# Tuning a minibinder against a DUF302 protein

The target is a DUF302 domain-containing protein from Cyanophyceae, and the binder is a helical miniprotein of 74 residues.

Target sequence: MILGRLVATVQRVSRYCLEQMVEVLPYYGVPTGEEITLFDPDILIICLPAPEQLYLQTDKPFILWSELEANFKLPIASNPAELAKMLRQTLQDFN

Starting binder: MTIFEAKGLIAQQAYEVAYNGVTVPAARALVRDLKAALEYFEGEGDKRPEAQDVLRRLRNRRAYFEHMIRKLLQ

Predicted complex (target, then binder):
């Protein structure tokens, strides 16, 4: 699931994920915990800015997307190559 | 319908939403196709892990689009 408040960003990131041959479910805005449970995604891609509690409280694997910031403590992708690498690493653990 | 054809349906739907977004008319058509695929695969009773994964993906996509329709009509 690719989520974010900016439609253009979510759509762009969704296209990057399609290039990795993964199933894409875009979400415009911030899903509830109940929606995440219902959709049962293997991974969340969270387009920043987003509420910290979304990724701090979820039990789903996640990748943060930010074109403006690098953070060594969080799983952040800032370009399509980093996103592709992180997707492959995360999805290999489930497959 | 084969597992290959169902994976093709899922890939086509992922392409559609990544490029055009989710609208009510589009989501209703996608749900109709997912329901038809689910009826077929649930009727087959295929227990192989690959078939069970396709069923899970079809069920999750149906739930997603049905929810998005309700949210957009709100």
């Amino acid at each position: 699931m690719i989520l974010g408040r900016l439609v253009a960003t979510v759509q762009r990131v969704s296209r990057y994920c399609l290039e990795q041959m993964v199933e894409v479910l875009p979400y415009y805005g911030v899903p509830t915990g109940e929606e995440i449970t219902l959709f049962d995604p293997d991974i969340l891609i969270i387009c920043l800015p987003a509420p910290e509690q979304l990724y701090l409280q979820t039990d789903k694997p996640f990748i943060l997307w930010s074109e403006l910031e690098a953070n060594f403590k969080l799983p952040i992708a800032s370009n399509p190559a980093e996103l592709a690498k992180m997707l492959r690493q995360t999805l290999q653990d489930f497959n | 319908m084969t597992i290959f054809e169902a994976k093709g349906l899922i890939a086509q739907q992922a392409y559609e939403v990544a490029y055009n977004g989710v609208t009510v008319p589009a989501a209703r058509a996608l749900v109709r196709d997912l329901k038809a695929a689910l009826e077929y695969f649930e009727g087959e009773g295929d227990k192989r892990p690959e078939a069970q994964d396709v069923l899970r993906r079809l069920r999750n996509r149906r739930a997603y689009f049905e929810h998005m329709i309700r949210k957009l009509l709100q």

The target's site combines hydrophobic residues, including Leu18, Val24, Leu25, Pro26, Leu38 and Phe39, with the acidic Glu23, Glu35, Asp40 and Asp42. The binder meets it with helices 1 and 3.

All structures and outcomes here come from computation, not measurement. Each mutant is made from, and compared with, the incumbent, meaning the best design so far.

## 1. Ala14Lys

Ala14Lys, in helix 1, is predicted to be neutral. Alanine rests against target Val24, whereas lysine only grazes Val24 and Glu23. The added positive charge forms no salt bridge with that glutamate, and the starting design remains the incumbent.

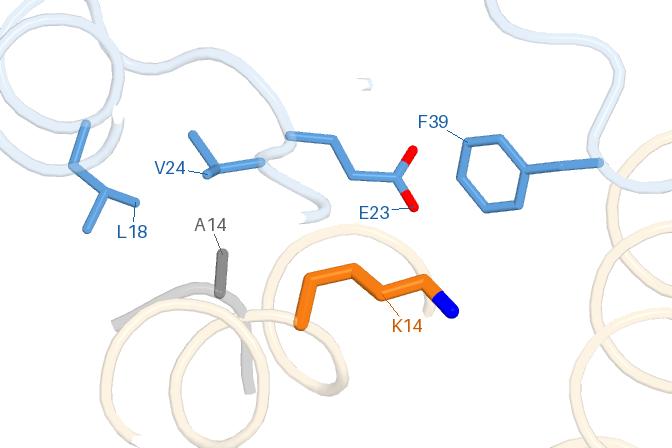
Ala14Lys, with the old side chain in gray, the new one in orange, and target Leu18, Glu23, Val24 and Phe39 in blue. These views use one predicted model apiece and draw its polar contacts as dashes; the description keeps to bonds found in a majority of the models.

## 2. Asn20Tyr and Tyr64Ile

Pairing Asn20Tyr in helix 1 with Tyr64Ile in helix 3 leaves predicted affinity about the same. Either residue at position 20 merely brushes target Gln11. Ile64 preserves the packing against target Leu25 and Phe39 but lacks tyrosine's hydrogen bond to the Pro26 backbone. That bond may be dispensable here, although the mutations could offset each other. Neither is kept.

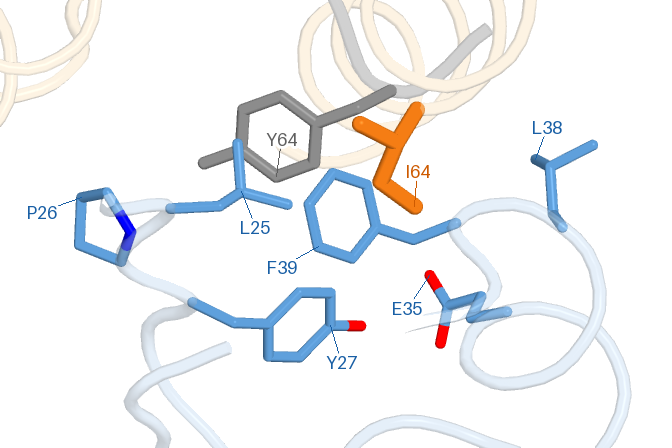
Tyr64Ile among target residues including Leu25, Pro26 and Phe39.

## 3. His67Trp

With His67Trp in helix 3, the mutant ranks lower and is discarded. Histidine hydrogen-bonds to target Glu35 and lies against Glu35 and Phe39. The mutant cannot be placed reliably, but a plausible inference is that the larger ring fits poorly where histidine makes its polar contact.

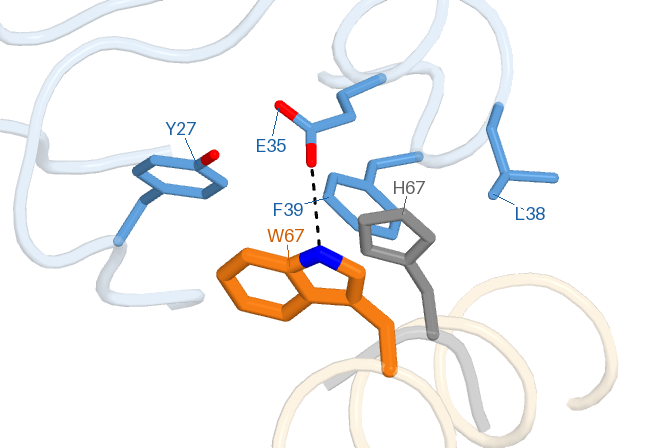
His67Trp beside target Tyr27, Glu35, Leu38 and Phe39.

## 4. Tyr15Ile

Tyr15Ile, in helix 1, makes little difference to the ranking. Both side chains contact target Leu18, suggesting that a branched hydrophobic group can serve as well as a ring in this arrangement. The incumbent keeps its tyrosine.

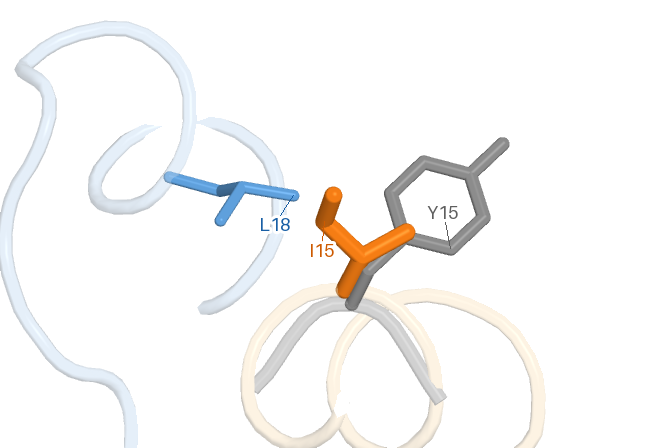
Tyr15Ile next to target Leu18.

## 5. Ala18Leu

Ala18Leu, in helix 1, is predicted to stabilize the complex. Alanine touches target Ser14 and Leu18. Leucine reaches target Gln11, Ser14 and Pro26, while its backbone hydrogen-bonds to Gln11 and Tyr28. These gains appear to outweigh losses that include binder Tyr19's packing against target Arg15 and Leu18. The mutant becomes the incumbent.

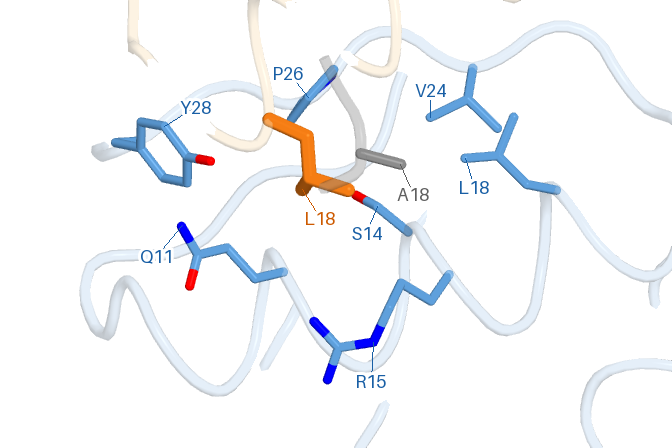
Ala18Leu with nearby target residues, including Gln11, Ser14, Pro26 and Tyr28.

## 6. Lys7Tyr and Gln12Glu

When Lys7Tyr and Gln12Glu enter helix 1 together, predicted affinity rises sharply. Lys7 has no lasting partner, but Tyr7 lies against target Glu23 and hydrogen-bonds to it. Position 12 makes no steady contact before or after.

The binder also shifts. Its Ala11 now meets target Glu23, and its Tyr15 meets target Val24 and Pro26, replacing contacts from binder Ile10, Ala14 and Val17. The gain belongs to the pair, since neither mutation is made alone, and both are carried forward.

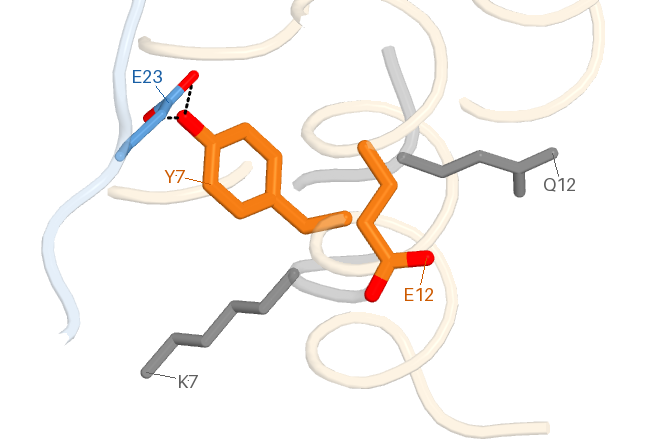
Lys7Tyr and Gln12Glu with target Glu23, the old binder overlaid on the new pose.

## 7. Leu18Lys and Arg57Tyr

Leu18Lys in helix 1 and Arg57Tyr in helix 3 are together predicted to be strongly deleterious. In the shifted incumbent, binder Leu18 sits against target Leu25 and Pro26, and binder Arg57 forms a salt bridge with target Asp42. No dependable model of the mutant complex emerges. Placing a charge on a nonpolar patch and removing an ion pair could both be costly, and neither mutation is retained.

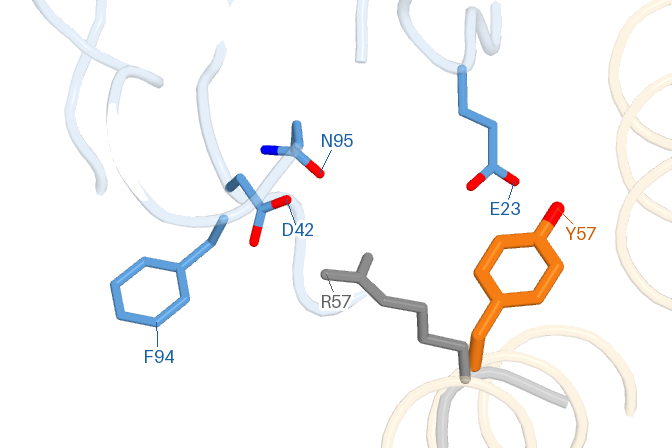
Arg57Tyr overlaid on the earlier pose, near target Glu23, Asp42, Phe94 and Asn95.

## 8. Arg56Phe and His67Tyr

With Arg56Phe and His67Tyr, both in helix 3, the modelled interface deteriorates greatly. Phe56 touches target Asp40 but cannot reproduce arginine's salt bridge to it. Tyr67 gives up histidine's hydrogen bond to target Glu35, instead contacting target Tyr27 and Phe39 and bonding to the Tyr28 backbone.

The binder moves, and its Ala11 and Tyr15 lose their recently gained contacts. The new packing apparently fails to compensate, so the incumbent stands.

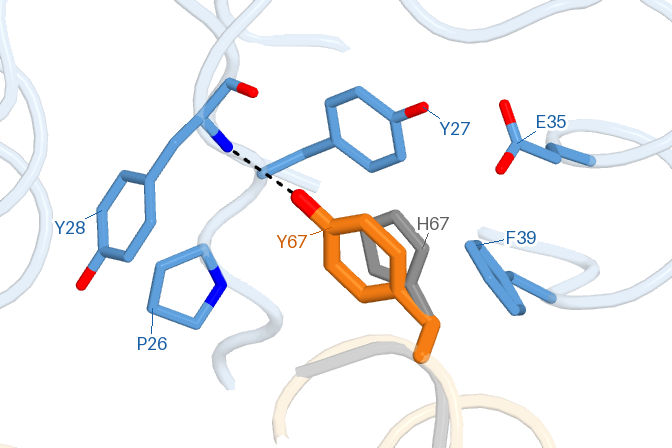
His67Tyr with target Tyr27, Tyr28, Glu35 and Phe39, the old binder overlaid on the new pose.

## 9. His67Phe

His67Phe alone is predicted to destabilize the complex severely and is dropped. The incumbent's histidine contacts target Glu35 and Leu38, while the mutant's placement is uncertain. Phenylalanine offers a ring but cannot hydrogen-bond to that glutamate. Together with the tryptophan and tyrosine mutants, this suggests a need for a compact hydrogen-bonding side chain.

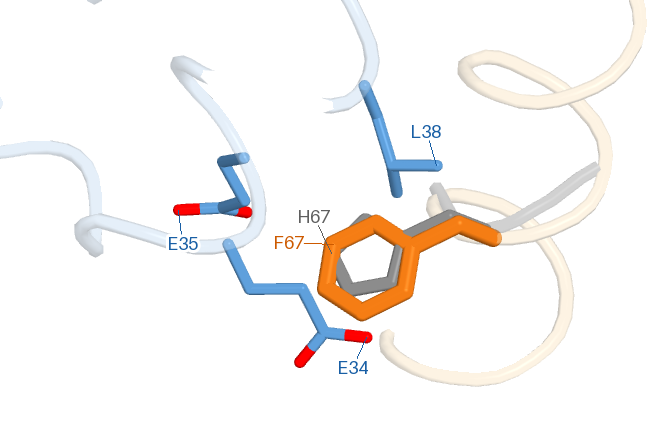
His67Phe overlaid on the earlier pose, beside target Glu34, Glu35 and Leu38.

## 10. Ala63Ile

The helix 3 mutant Ala63Ile ranks far lower. Alanine makes only glancing contact with target Leu38, and the isoleucine version has no trustworthy bound arrangement. There may be too little room for a branched side chain, though the contacts do not establish this. Alanine stays.

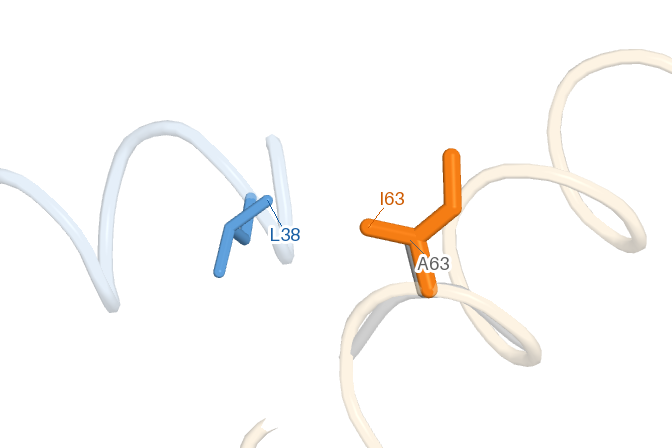
Ala63Ile overlaid on the earlier pose, next to target Leu38.

## 11. Ala11Arg and Arg56Lys

After Ala11Arg in helix 1 and Arg56Lys in helix 3, predicted affinity falls. Arg11 touches target Glu23, as alanine does, without gaining a salt bridge, and binder Tyr7 loses its packing there. Lys56 hardly reaches target Asp40, so that salt bridge disappears even though the charge is conserved. Either change could be responsible, and both are set aside.

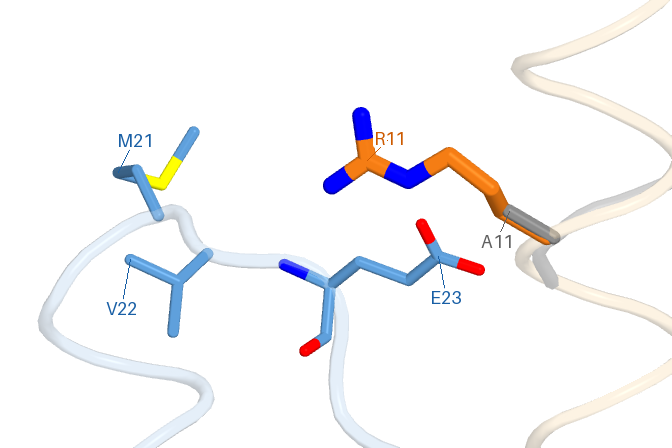
Ala11Arg near target Met21, Val22 and Glu23.

## 12. Glu12Lys

Glu12Lys reverses a charge in helix 1 and is predicted to be neutral. Neither side chain engages the target consistently, and Glu12 remains. This indifference hints that position 7 contributes more than position 12 to the gain in mutant 6.

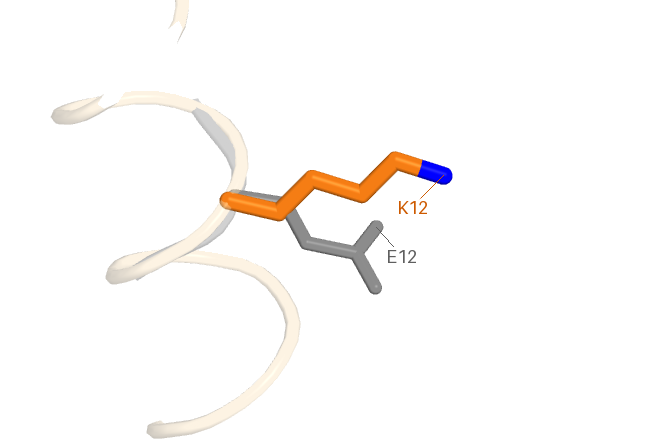
Glu12Lys, with no target residue close enough to be drawn.

## 13. Ala14Phe

On introducing Ala14Phe into helix 1, predicted affinity falls steeply. Alanine now just skims target Leu25, and the mutant cannot be positioned with confidence. Lysine is tolerated here in mutant 1, but it is flexible and that test precedes the binder's shift. A rigid ring may crowd the present interface, and the incumbent is unchanged.

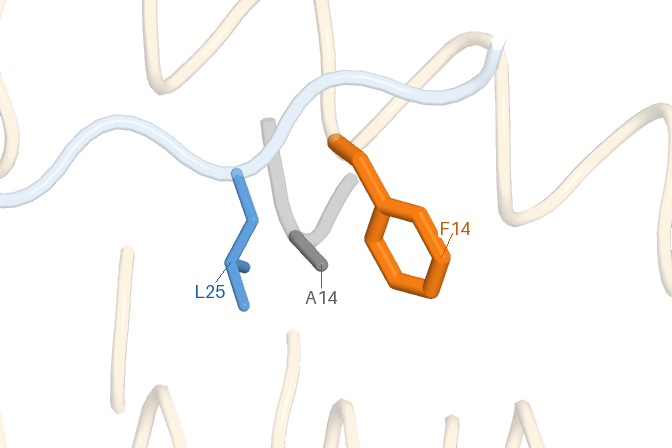
Ala14Phe beside target Leu25.

## 14. Arg57Leu

Arg57Leu, in helix 3, is predicted to be highly deleterious and is rejected. The salt bridge to target Asp42 vanishes, and leucine finds no steady partner. Binder Arg61 also loses its hydrogen bond to the backbone of target Phe39. This single mutation supports the idea that a long, positive side chain suits this acidic spot.

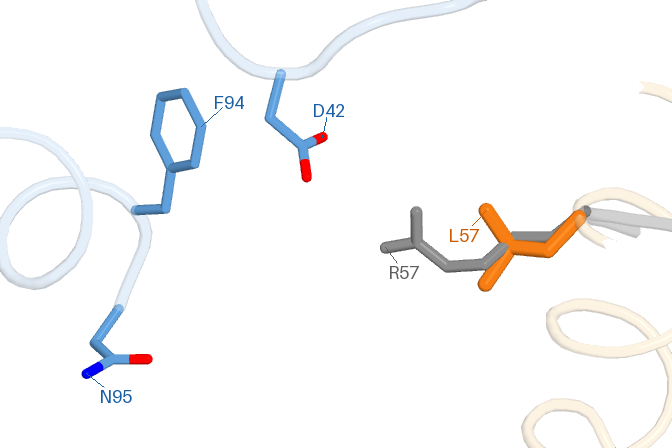
Arg57Leu with target Asp42, Phe94 and Asn95.

## 15. Tyr7Phe

Tyr7Phe removes a hydroxyl group from helix 1, and predicted affinity holds steady. The hydrogen bond to target Glu23 is lost, but the ring still rests on that residue. Packing therefore seems to be the more useful part of tyrosine's contribution. The incumbent retains Tyr7.

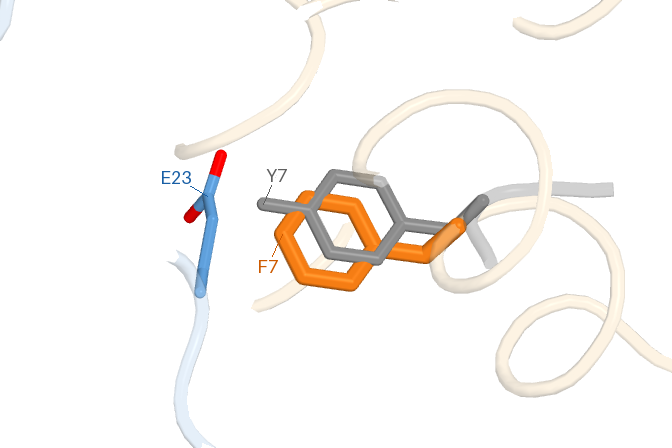
Tyr7Phe next to target Glu23.

## 16. Leu18Ala

With Leu18Ala, which restores the starting residue in helix 1, the modelled interface improves greatly. Alanine keeps the contacts with target Leu25 and Pro26, and binder Tyr64 and Phe65 gain packing against target Leu25. The smaller side chain may let helix 3 settle more snugly.

Leucine is favored before the shift in mutant 6 and alanine after it, so an earlier gain is worth retesting once a binder moves. This mutant becomes the incumbent.

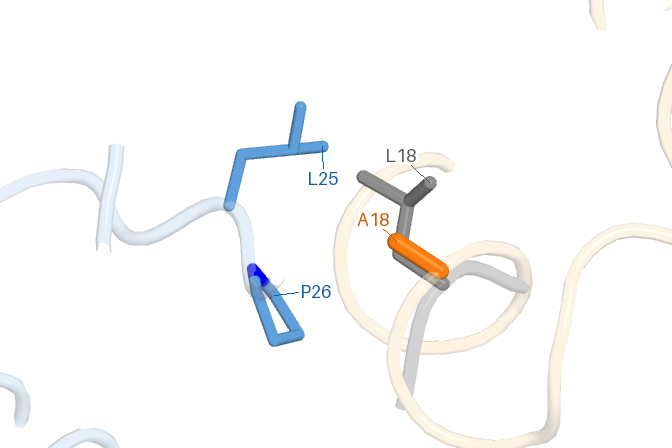
Leu18Ala beside target Leu25 and Pro26.

## 17. Ala18Lys and Asn60Trp

Combining Ala18Lys in helix 1 with Asn60Trp in helix 3 is predicted to destabilize the complex greatly. Binder Ala18 lies against target Leu25 and Pro26, while binder Asn60 lightly touches target Leu38, Phe39 and Asp40. The mutant's binding geometry is unresolved. Charge at the first site or bulk at the second could explain the loss, and neither is adopted.

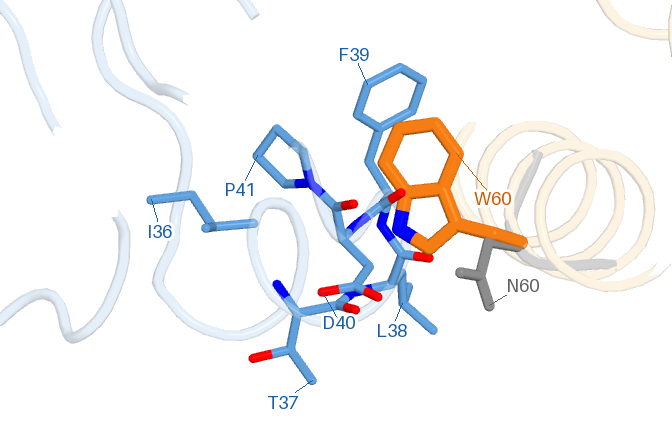
Asn60Trp overlaid on the earlier pose, near target residues including Leu38, Phe39 and Asp40.

## 18. Tyr15Glu and Tyr64Val

The mutant carrying Tyr15Glu in helix 1 and Tyr64Val in helix 3 ranks far lower. Binder Tyr15 covers target Leu18, Val24 and Pro26, and binder Tyr64 nestles among target Met1, Leu25, Glu35, Leu38 and Phe39. The mutant yields no reliable complex.

Isoleucine is tolerated at each position before the shift, so the problem may be lost hydrophobic bulk rather than lost rings as such. The two effects cannot be separated, and both tyrosines stay.

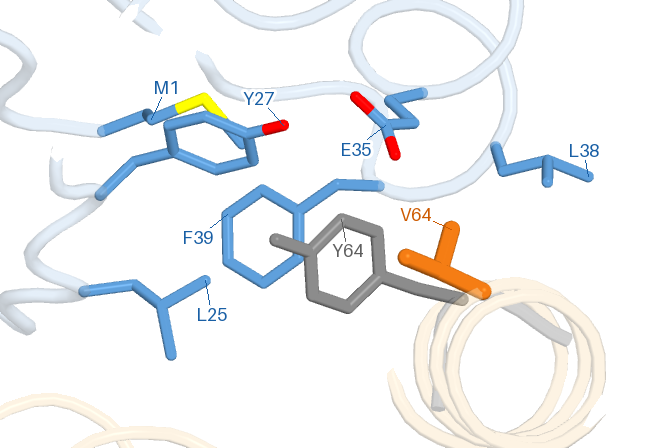
Tyr64Val overlaid on the earlier pose, among target residues including Met1, Leu25, Leu38 and Phe39.

## The resulting design

Mutant 16 is the best overall, ranking far higher than the start, with a confidently predicted interface. Because position 18 returns to alanine, it differs from the starting binder only by Lys7Tyr and Gln12Glu.

Final binder: MTIFEAYGLIAEQAYEVAYNGVTVPAARALVRDLKAALEYFEGEGDKRPEAQDVLRRLRNRRAYFEHMIRKLLQ

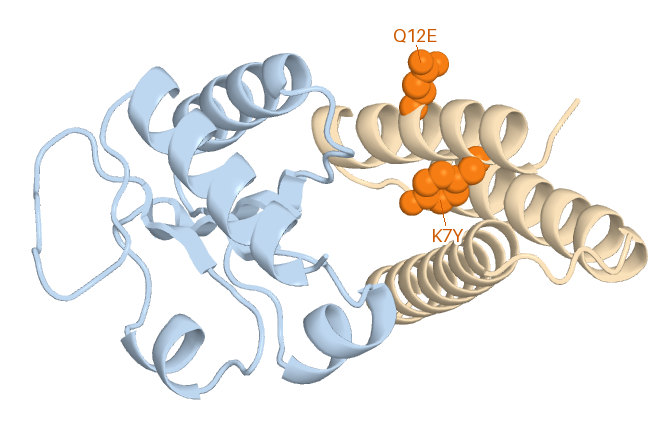
The final complex, with the target in pale blue, the binder in pale orange and the side chains that differ from the start as orange spheres.

## What this target wants from a binder

On helix 1, the predictions favor an aromatic ring at position 7, either tyrosine or phenylalanine, against target Glu23, with Ala11 alongside. Binder Tyr15 and a small Ala18 cover the hydrophobic stretch from target Val24 to Pro26. Binder Tyr19 adds hydrogen bonds to target Arg15 and Tyr28, though it is never mutated. Position 12 accepts either charge.

On helix 3, they favor arginines at 56 and 57 for target Asp40 and Asp42, and histidine at 67 for target Glu35. Binder Tyr64 and Phe65 supply hydrophobic packing around target Leu25. Binder Arg61 and Lys71 form modelled salt bridges with target Glu23 and Glu35, although they, like Phe65, are untested.

In this binding arrangement, the predictions argue against bulky residues at binder positions 14, 18 and 63, larger aromatic rings in place of His67, and loss of the Arg57 salt bridge. With less certainty, because the evidence comes from paired mutations, they also disfavor replacing Arg56, enlarging positions 11 or 60, placing charge at 15 or 18, and shrinking position 64 to valine.